Nanobody variants against a phasin protein

The target was a phasin protein from the Rhizobium/Agrobacterium group: MTEFQDIRIVELSEGESGAAEGPLTTMVLQLSADTPAAWSDAFNETWKGRASVMRRAATACGGTITSACMPYELQSQITEMNKIIAETNAFYRHSVEQAAARQDLELKHLKATLKYD

The starting binder was this nanobody, numbered sequentially along its chain: DVQLVESGGGLVQAGGSLRLSCAASGFTFKEERMYWGRQAPGKGREWVSGIFLGPPITAYASSVKGRFTISRDNAKNTLYLQMNNLKPEDTALYYCAKSDVDDDGVLYYWGQGTQVTVSS

Structure prediction before any mutation:
Amino acid sequence: MTEFQDIRIVELSEGESGAAEGPLTTMVLQLSADTPAAWSDAFNETWKGRASVMRRAATACGGTITSACMPYELQSQITEMNKIIAETNAFYRHSVEQAAARQDLELKHLKATLKYD
Amino acid sequence: DVQLVESGGGLVQAGGSLRLSCAASGFTFKEERMYWGRQAPGKGREWVSGIFLGPPITAYASSVKGRFTISRDNAKNTLYLQMNNLKPEDTALYYCAKSDVDDDGVLYYWGQGTQVTVSS
């Protein structure tokens, strides 16, 4: 039985957002849970590799995504982030479900080989 | 339109190797995550391996980890699966796939598949 729940953006963190980076503003988005390292790596690699989002840096780490952008760009950034988040959730769920299924199969094989006499 | 064409399947004895290829067109290949899946007779389709965009982040089903290697050549728009130490239980129709996201969530585009048959 898998326990992975999809990760999603919950809200903009007002307390962690707002610092100036030249003409840009640091925006911190809270996620619904801390991200596993593999999830964050997947998000970050995809963000860096897609031309449509490459103009602005963003990093997922722990329970947040941090970006520097113009405030009027934030909704567009969230839209692109949500696409990558959905793909990352699907990828990670496959990993978790495969590990659980493999463990069940190993127990069935072990059971079949045991002798009780 | 998205097209994925698998090749490289065949009949091989247990312990042998095969390399599958997937020719991709109709999208910007280097910007998309790619996957391999398979379907054995009488069973549902299962995920086998996935690969990300740049320096490779890869993942494998537990049943193939250490034996299969996913790779890609972005200049040739081609995805690969190197399958070593093949076992009879690896017999299946192998598909490549790309993911996409629409208003309803994640969806996958699948190729037609290439048959791999492993005999003892």

All structures and binding outcomes here came from prediction, and none was measured.

In round 1, E32Q/Y108T was predicted to make the nanobody a looser binder than the starting design. The pair removed a negative charge from CDR1 and an aromatic ring from CDR3. Neither design could be placed reliably on the target, so contacts could not explain the result. The start remained the running best.

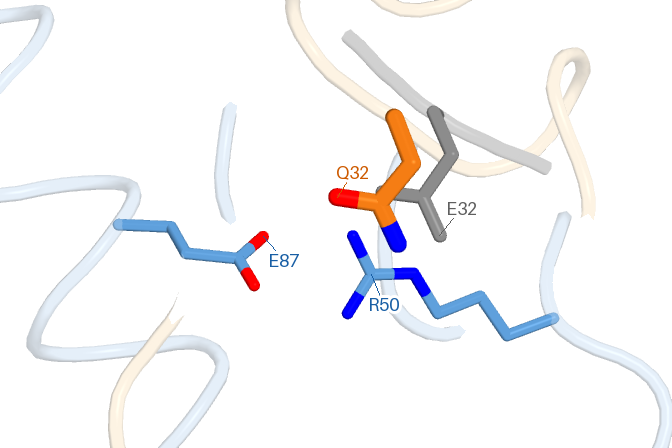
E32Q is shown near target Arg50 and Glu87, with the old side chain gray, the new one orange and the target residues blue. These views use one predicted model apiece and draw its polar contacts as dashes; the discussion ignores those that don't recur across predictions.

In round 2, R33G/I57T moved predicted binding downward from the running best. CDR1 lost a long, positive side chain, and a hydrophobic CDR2 residue became smaller and more polar. The binding geometry stayed uncertain, and neither mutation could be blamed individually.

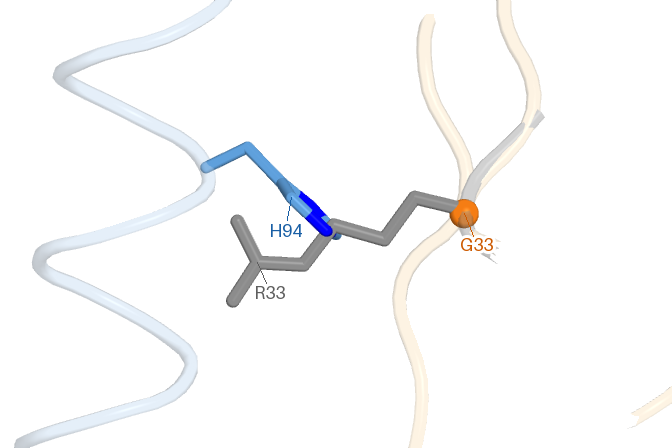
R33G is shown with target His94, the old binder laid onto the new pose.

After Y108L in round 3, the binder was predicted to bind more loosely. Leucine kept hydrophobic bulk at this CDR3 position but lacked the ring and hydroxyl of tyrosine. Hydrophobicity alone was perhaps not enough, though there were no dependable contacts to confirm this.

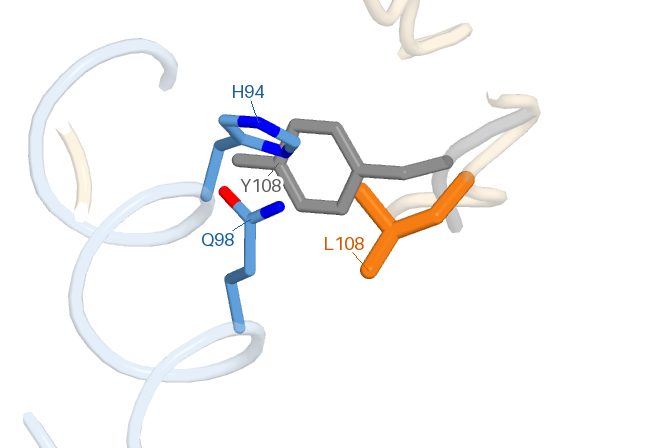
Y108L is shown with target His94 and Gln98, the old binder laid onto the new pose.

Taken alone, V106A in round 4 was predicted to bind less tightly than the running best. Trimming this CDR3 side chain may have removed useful nonpolar surface, but its position against the target was unresolved.

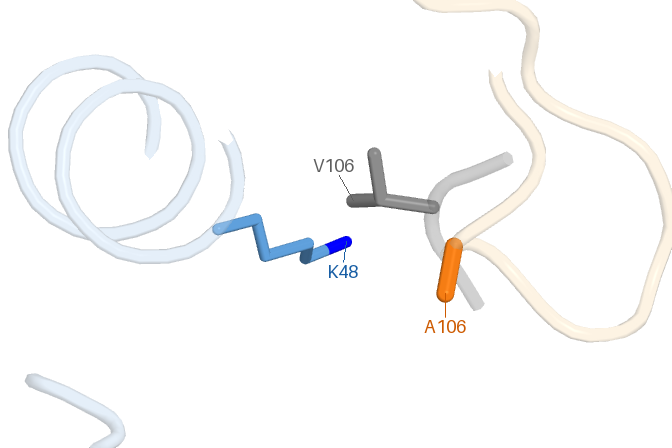
V106A is shown with target Lys48, the old binder laid onto the new pose.

In round 5, E31M made for a looser binder in the prediction. An acidic CDR1 residue became a flexible, nonpolar one. With neither complex modelled convincingly, the reason remained open.

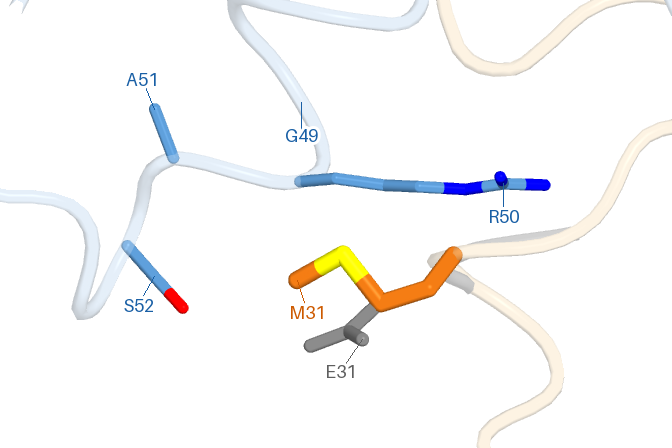
E31M is shown with target Gly49, Arg50, Ala51 and Ser52.

Round 6 brought Y35L/I57A, and modelled binding moved downward. Both side chains shrank, one in CDR1 and one in CDR2. Lost packing was a plausible cause, but the poses were too uncertain to show it.

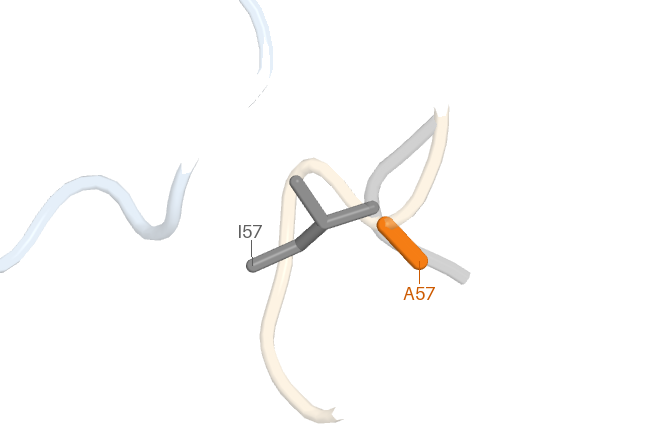
I57A is shown with the old binder laid onto the new pose and no target residue close enough to draw.

After R33A/L53Y in round 7, the binder was expected to bind more loosely. CDR1 gave up its arginine while CDR2 gained a bulky ring. The two effects could not be separated, and no trustworthy contacts were available.

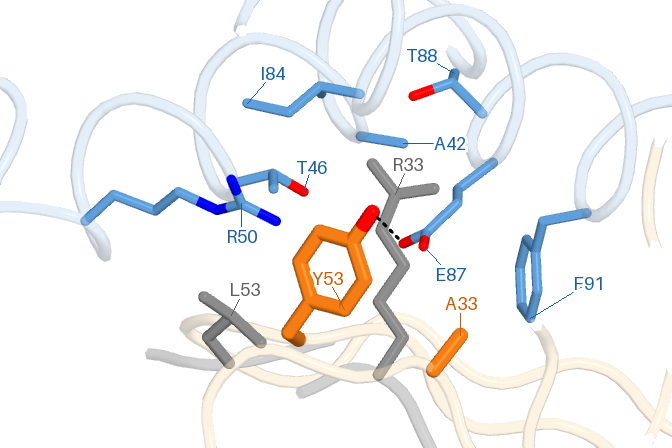
R33A/L53Y is shown with target residues including Ala42, Thr46, Arg50, Glu87 and Phe91.

By prediction, the L53S variant of round 8 bound less tightly than the running best. Replacing only this CDR2 leucine with a small polar residue suggested that its size or hydrophobicity mattered, although the pose was again unsettled.

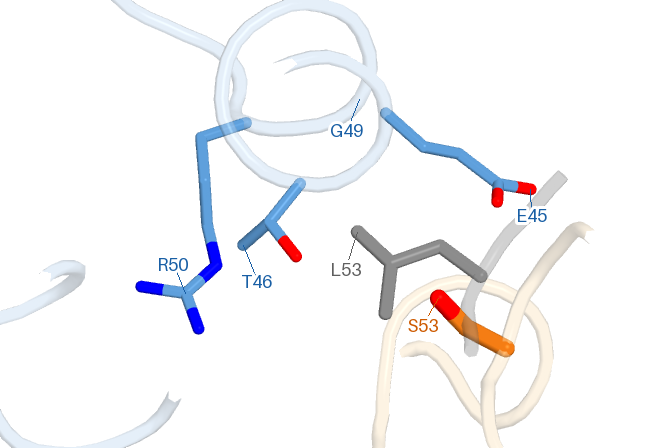
L53S is shown with target Glu45, Thr46, Gly49 and Arg50.

In round 9, Y108T by itself gave a looser predicted binder, still without a reliable pose. Threonine offered a hydroxyl and leucine had offered bulk, yet neither matched tyrosine, which hinted that its ring or its reach was useful. The running best was still the starting design.

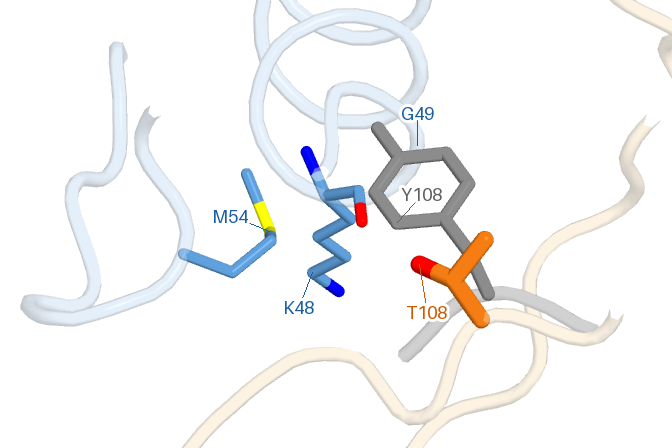
Y108T is shown with target Lys48, Gly49 and Met54, the old binder laid onto the new pose.

In round 10, P55G moved predicted binding upward, and this variant became the running best. The binder now had a credible placement, in which Gly55 of CDR2 only grazed target Glu45. So slight a contact hardly explained the gain. Proline restricts the backbone whereas glycine frees it, so the loop may have reached a shape that better suited the target.

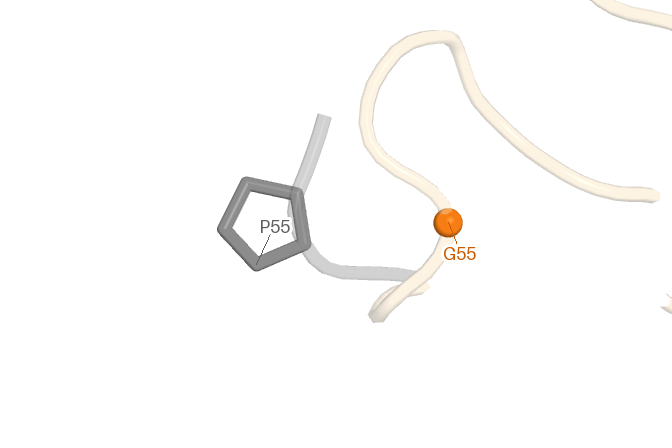
P55G is shown with the old binder laid onto the new pose and no target residue close enough to draw.

After E32Y/G55Y in round 11, the binder was predicted to bind far more loosely than the running best. Glu32 in CDR1 had formed a salt bridge with target Arg50, while also lying near the like charge of target Glu87. Tyrosine could not keep that bridge, and a second tyrosine removed the flexible Gly55. Either change might have accounted for the loss of a clear pose.

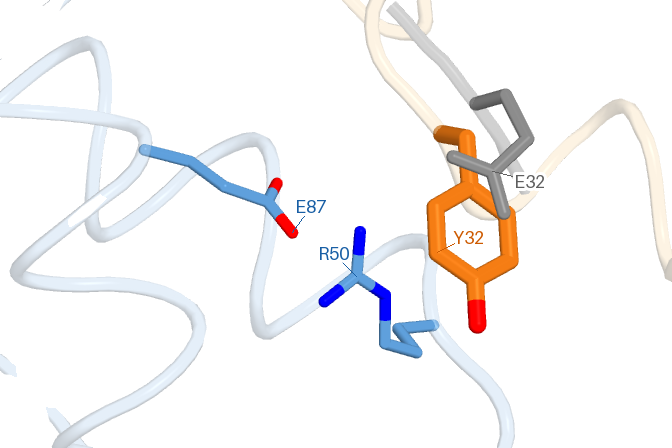
E32Y is shown with target Arg50 and Glu87.

Taken alone, R33A in round 12 was expected to bind less tightly than the running best. Binder Arg33 had hydrogen bonded to the backbone of target Ala42 and Glu87, and to Thr46 and Thr88, while resting against Glu87 and Thr88. The alanine variant had no dependable placement, presumably because a methyl group could neither make those bonds nor fill the space.

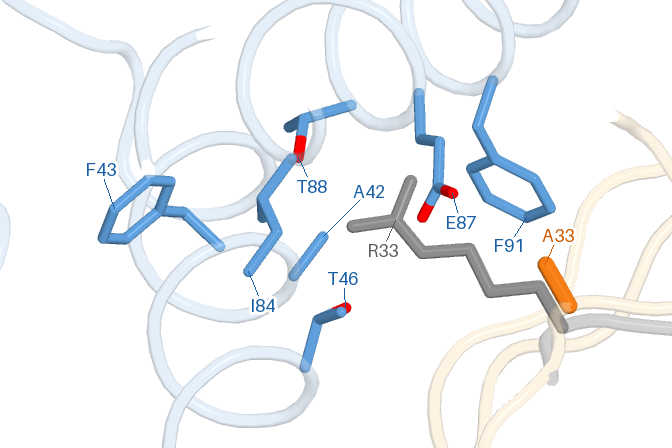
R33A is shown with target residues including Ala42, Thr46, Glu87, Thr88 and Phe91.

In round 13, G50L made the nanobody a looser binder in the model. Gly50 in CDR2 had been in faint contact with target Phe91, and with leucine the pose became uncertain. Having no side chain, glycine may have left room for the target's ring that leucine took away.

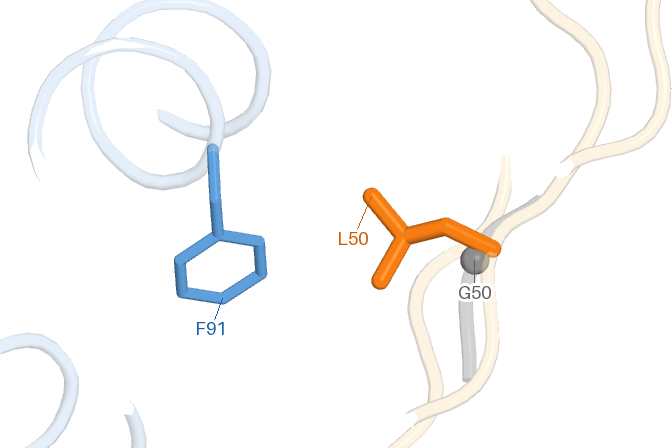
G50L is shown with target Phe91.

With S99A in round 14, computed binding moved sharply downward. Ser99 in CDR3 had hydrogen bonded to target Glu87, and the variant could no longer be placed with confidence. Alanine differs from serine only by the hydroxyl, so that bond was probably important. A carboxylate at an interface is costly to leave without a polar partner.

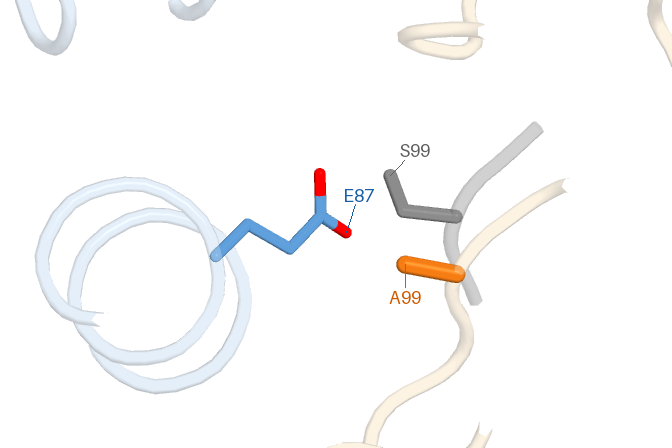
S99A is shown with target Glu87.

After Y108R in round 15, the binder was predicted to bind much more loosely, and its pose became unreliable. Binder Tyr108 had only brushed target Ala90, too little to explain so large a drop. Still, arginine joined leucine and threonine as a poor substitute, consistent with a preference for an aromatic residue.

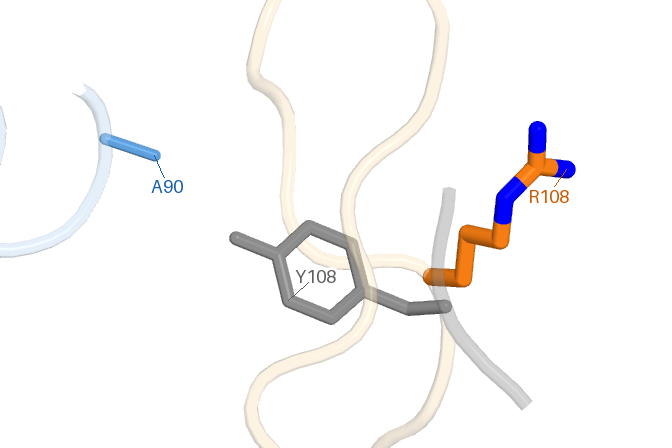
Y108R is shown with target Ala90.

In round 16, the R33I/G54A variant was predicted to bind more tightly than the running best, and both mutations were carried forward with P55G. In CDR1, Ile33 exchanged the arginine's hydrogen bonds for packing against target Phe91. In CDR2, the backbone hydrogen bond from Gly54 to target Glu45 gave way to a light touch from Ala54, and binder Ile57 gained contact with target Ala42.

Since alanine at position 33 had fared worse, isoleucine may have supplied enough nonpolar bulk to cover the target's ring without the cost of burying a charge. Neither mutation was tested alone, however, so the credit belonged to the pair.

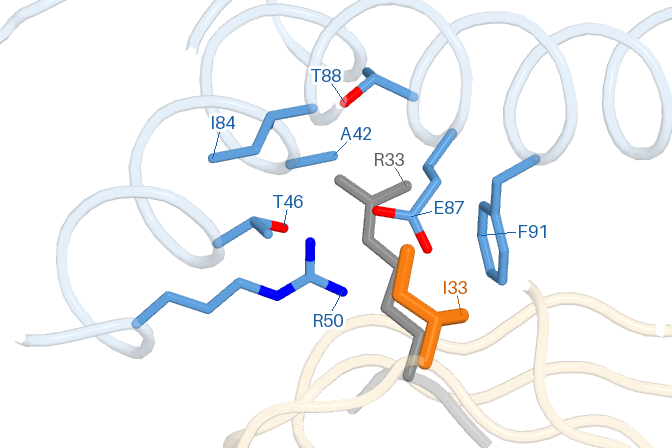
R33I is shown with target residues including Ala42, Thr46, Glu87, Thr88 and Phe91.

In round 17, L53G/Y108E made a far looser predicted binder than the running best. Binder Leu53 had lain against target Thr46 and Gly49, and binder Tyr108 had skimmed target Ala90 and His94. Glycine removed the first side chain, glutamate replaced the second with a charge, and no convincing pose remained. Both positions had been sensitive to single mutations, so either could have contributed.

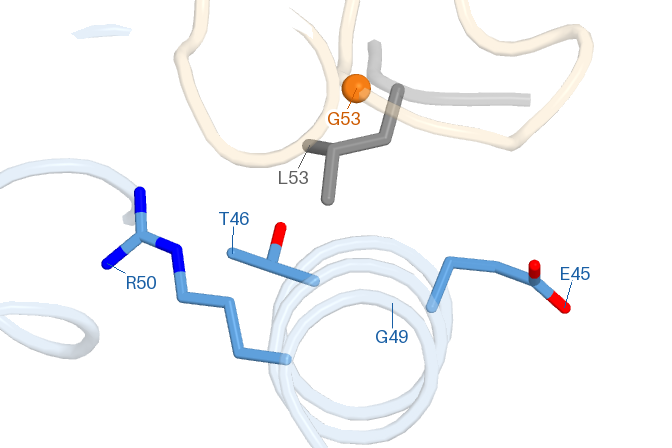
L53G is shown with target Glu45, Thr46, Gly49 and Arg50.

In round 18, F52L moved modelled binding upward, and the mutation was kept. Leu52 in CDR2 packed against target Ala42 and Phe91, just as phenylalanine had. The differences lay elsewhere: binder Ala61 met target Gln98, binder Tyr108 gained a hydrogen bond to target His94, and binder Ile57 lost its packing with target Ala42. The smaller side chain may have let the nanobody settle a little differently along the target's helices.

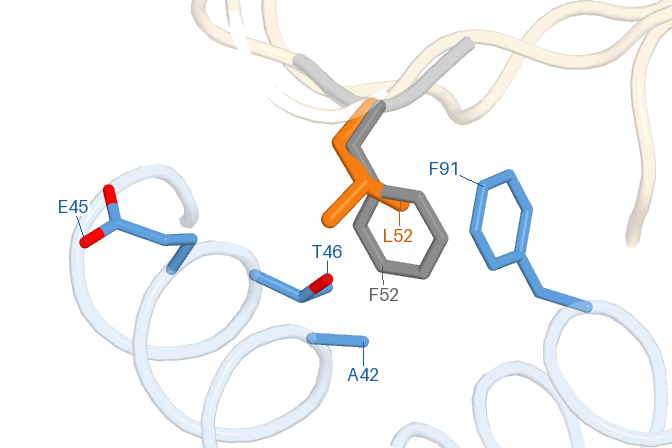
F52L is shown with target Ala42, Glu45, Thr46 and Phe91.

The best design overall carried R33I/F52L/G54A/P55G: DVQLVESGGGLVQAGGSLRLSCAASGFTFKEEIMYWGRQAPGKGREWVSGILLAGPITAYASSVKGRFTISRDNAKNTLYLQMNNLKPEDTALYYCAKSDVDDDGVLYYWGQGTQVTVSS

It was predicted to bind far better than the start, although its modelled interface was only moderately certain.

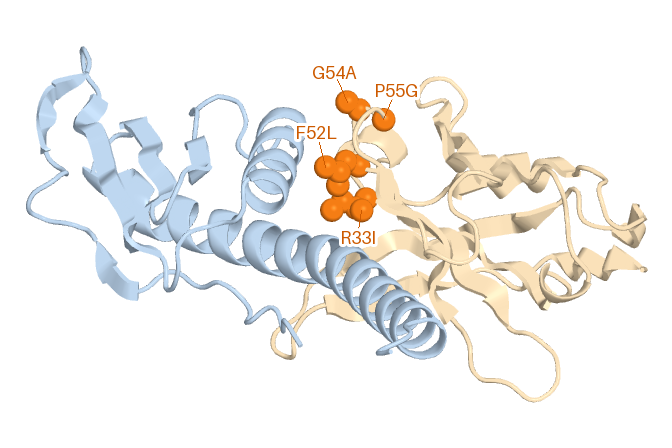
The whole final complex is shown with the target pale blue, the binder pale orange and the side chains that differ from the start as orange spheres.

Taken together, the predictions favored a binder that surrounded target Phe91 with hydrophobic surface, supplied here by Ile33, Tyr35, Leu52, Ile57 and Ala59. Fit seemed to matter more than size, since leucine outdid phenylalanine at binder position 52 and glycine outdid leucine at 50. Nearby, they favored leucine at 53 against target Thr46 and Gly49, and glycine at 55. Isoleucine at 33 and alanine at 54 were supported only as a pair.

Around that core, the favored polar pairings were binder Glu32 with target Arg50, binder Ser99 with target Glu87, and binder Tyr108 with target His94. The CDR3 residues Val101 and Val106 added nonpolar packing along the target helix from Lys83 to Ala90. Framework residues Trp47, Ala61 and Ser62 extended the contact across target His94, Gln98 and Arg102, though these three and Val101 were never varied.

The predictions argued against removing the hydroxyl at binder position 99, replacing Tyr108 with an aliphatic, small polar or charged residue, shrinking 33 or 106 to alanine, making 53 small and polar, crowding 50, or stiffening 55 with proline.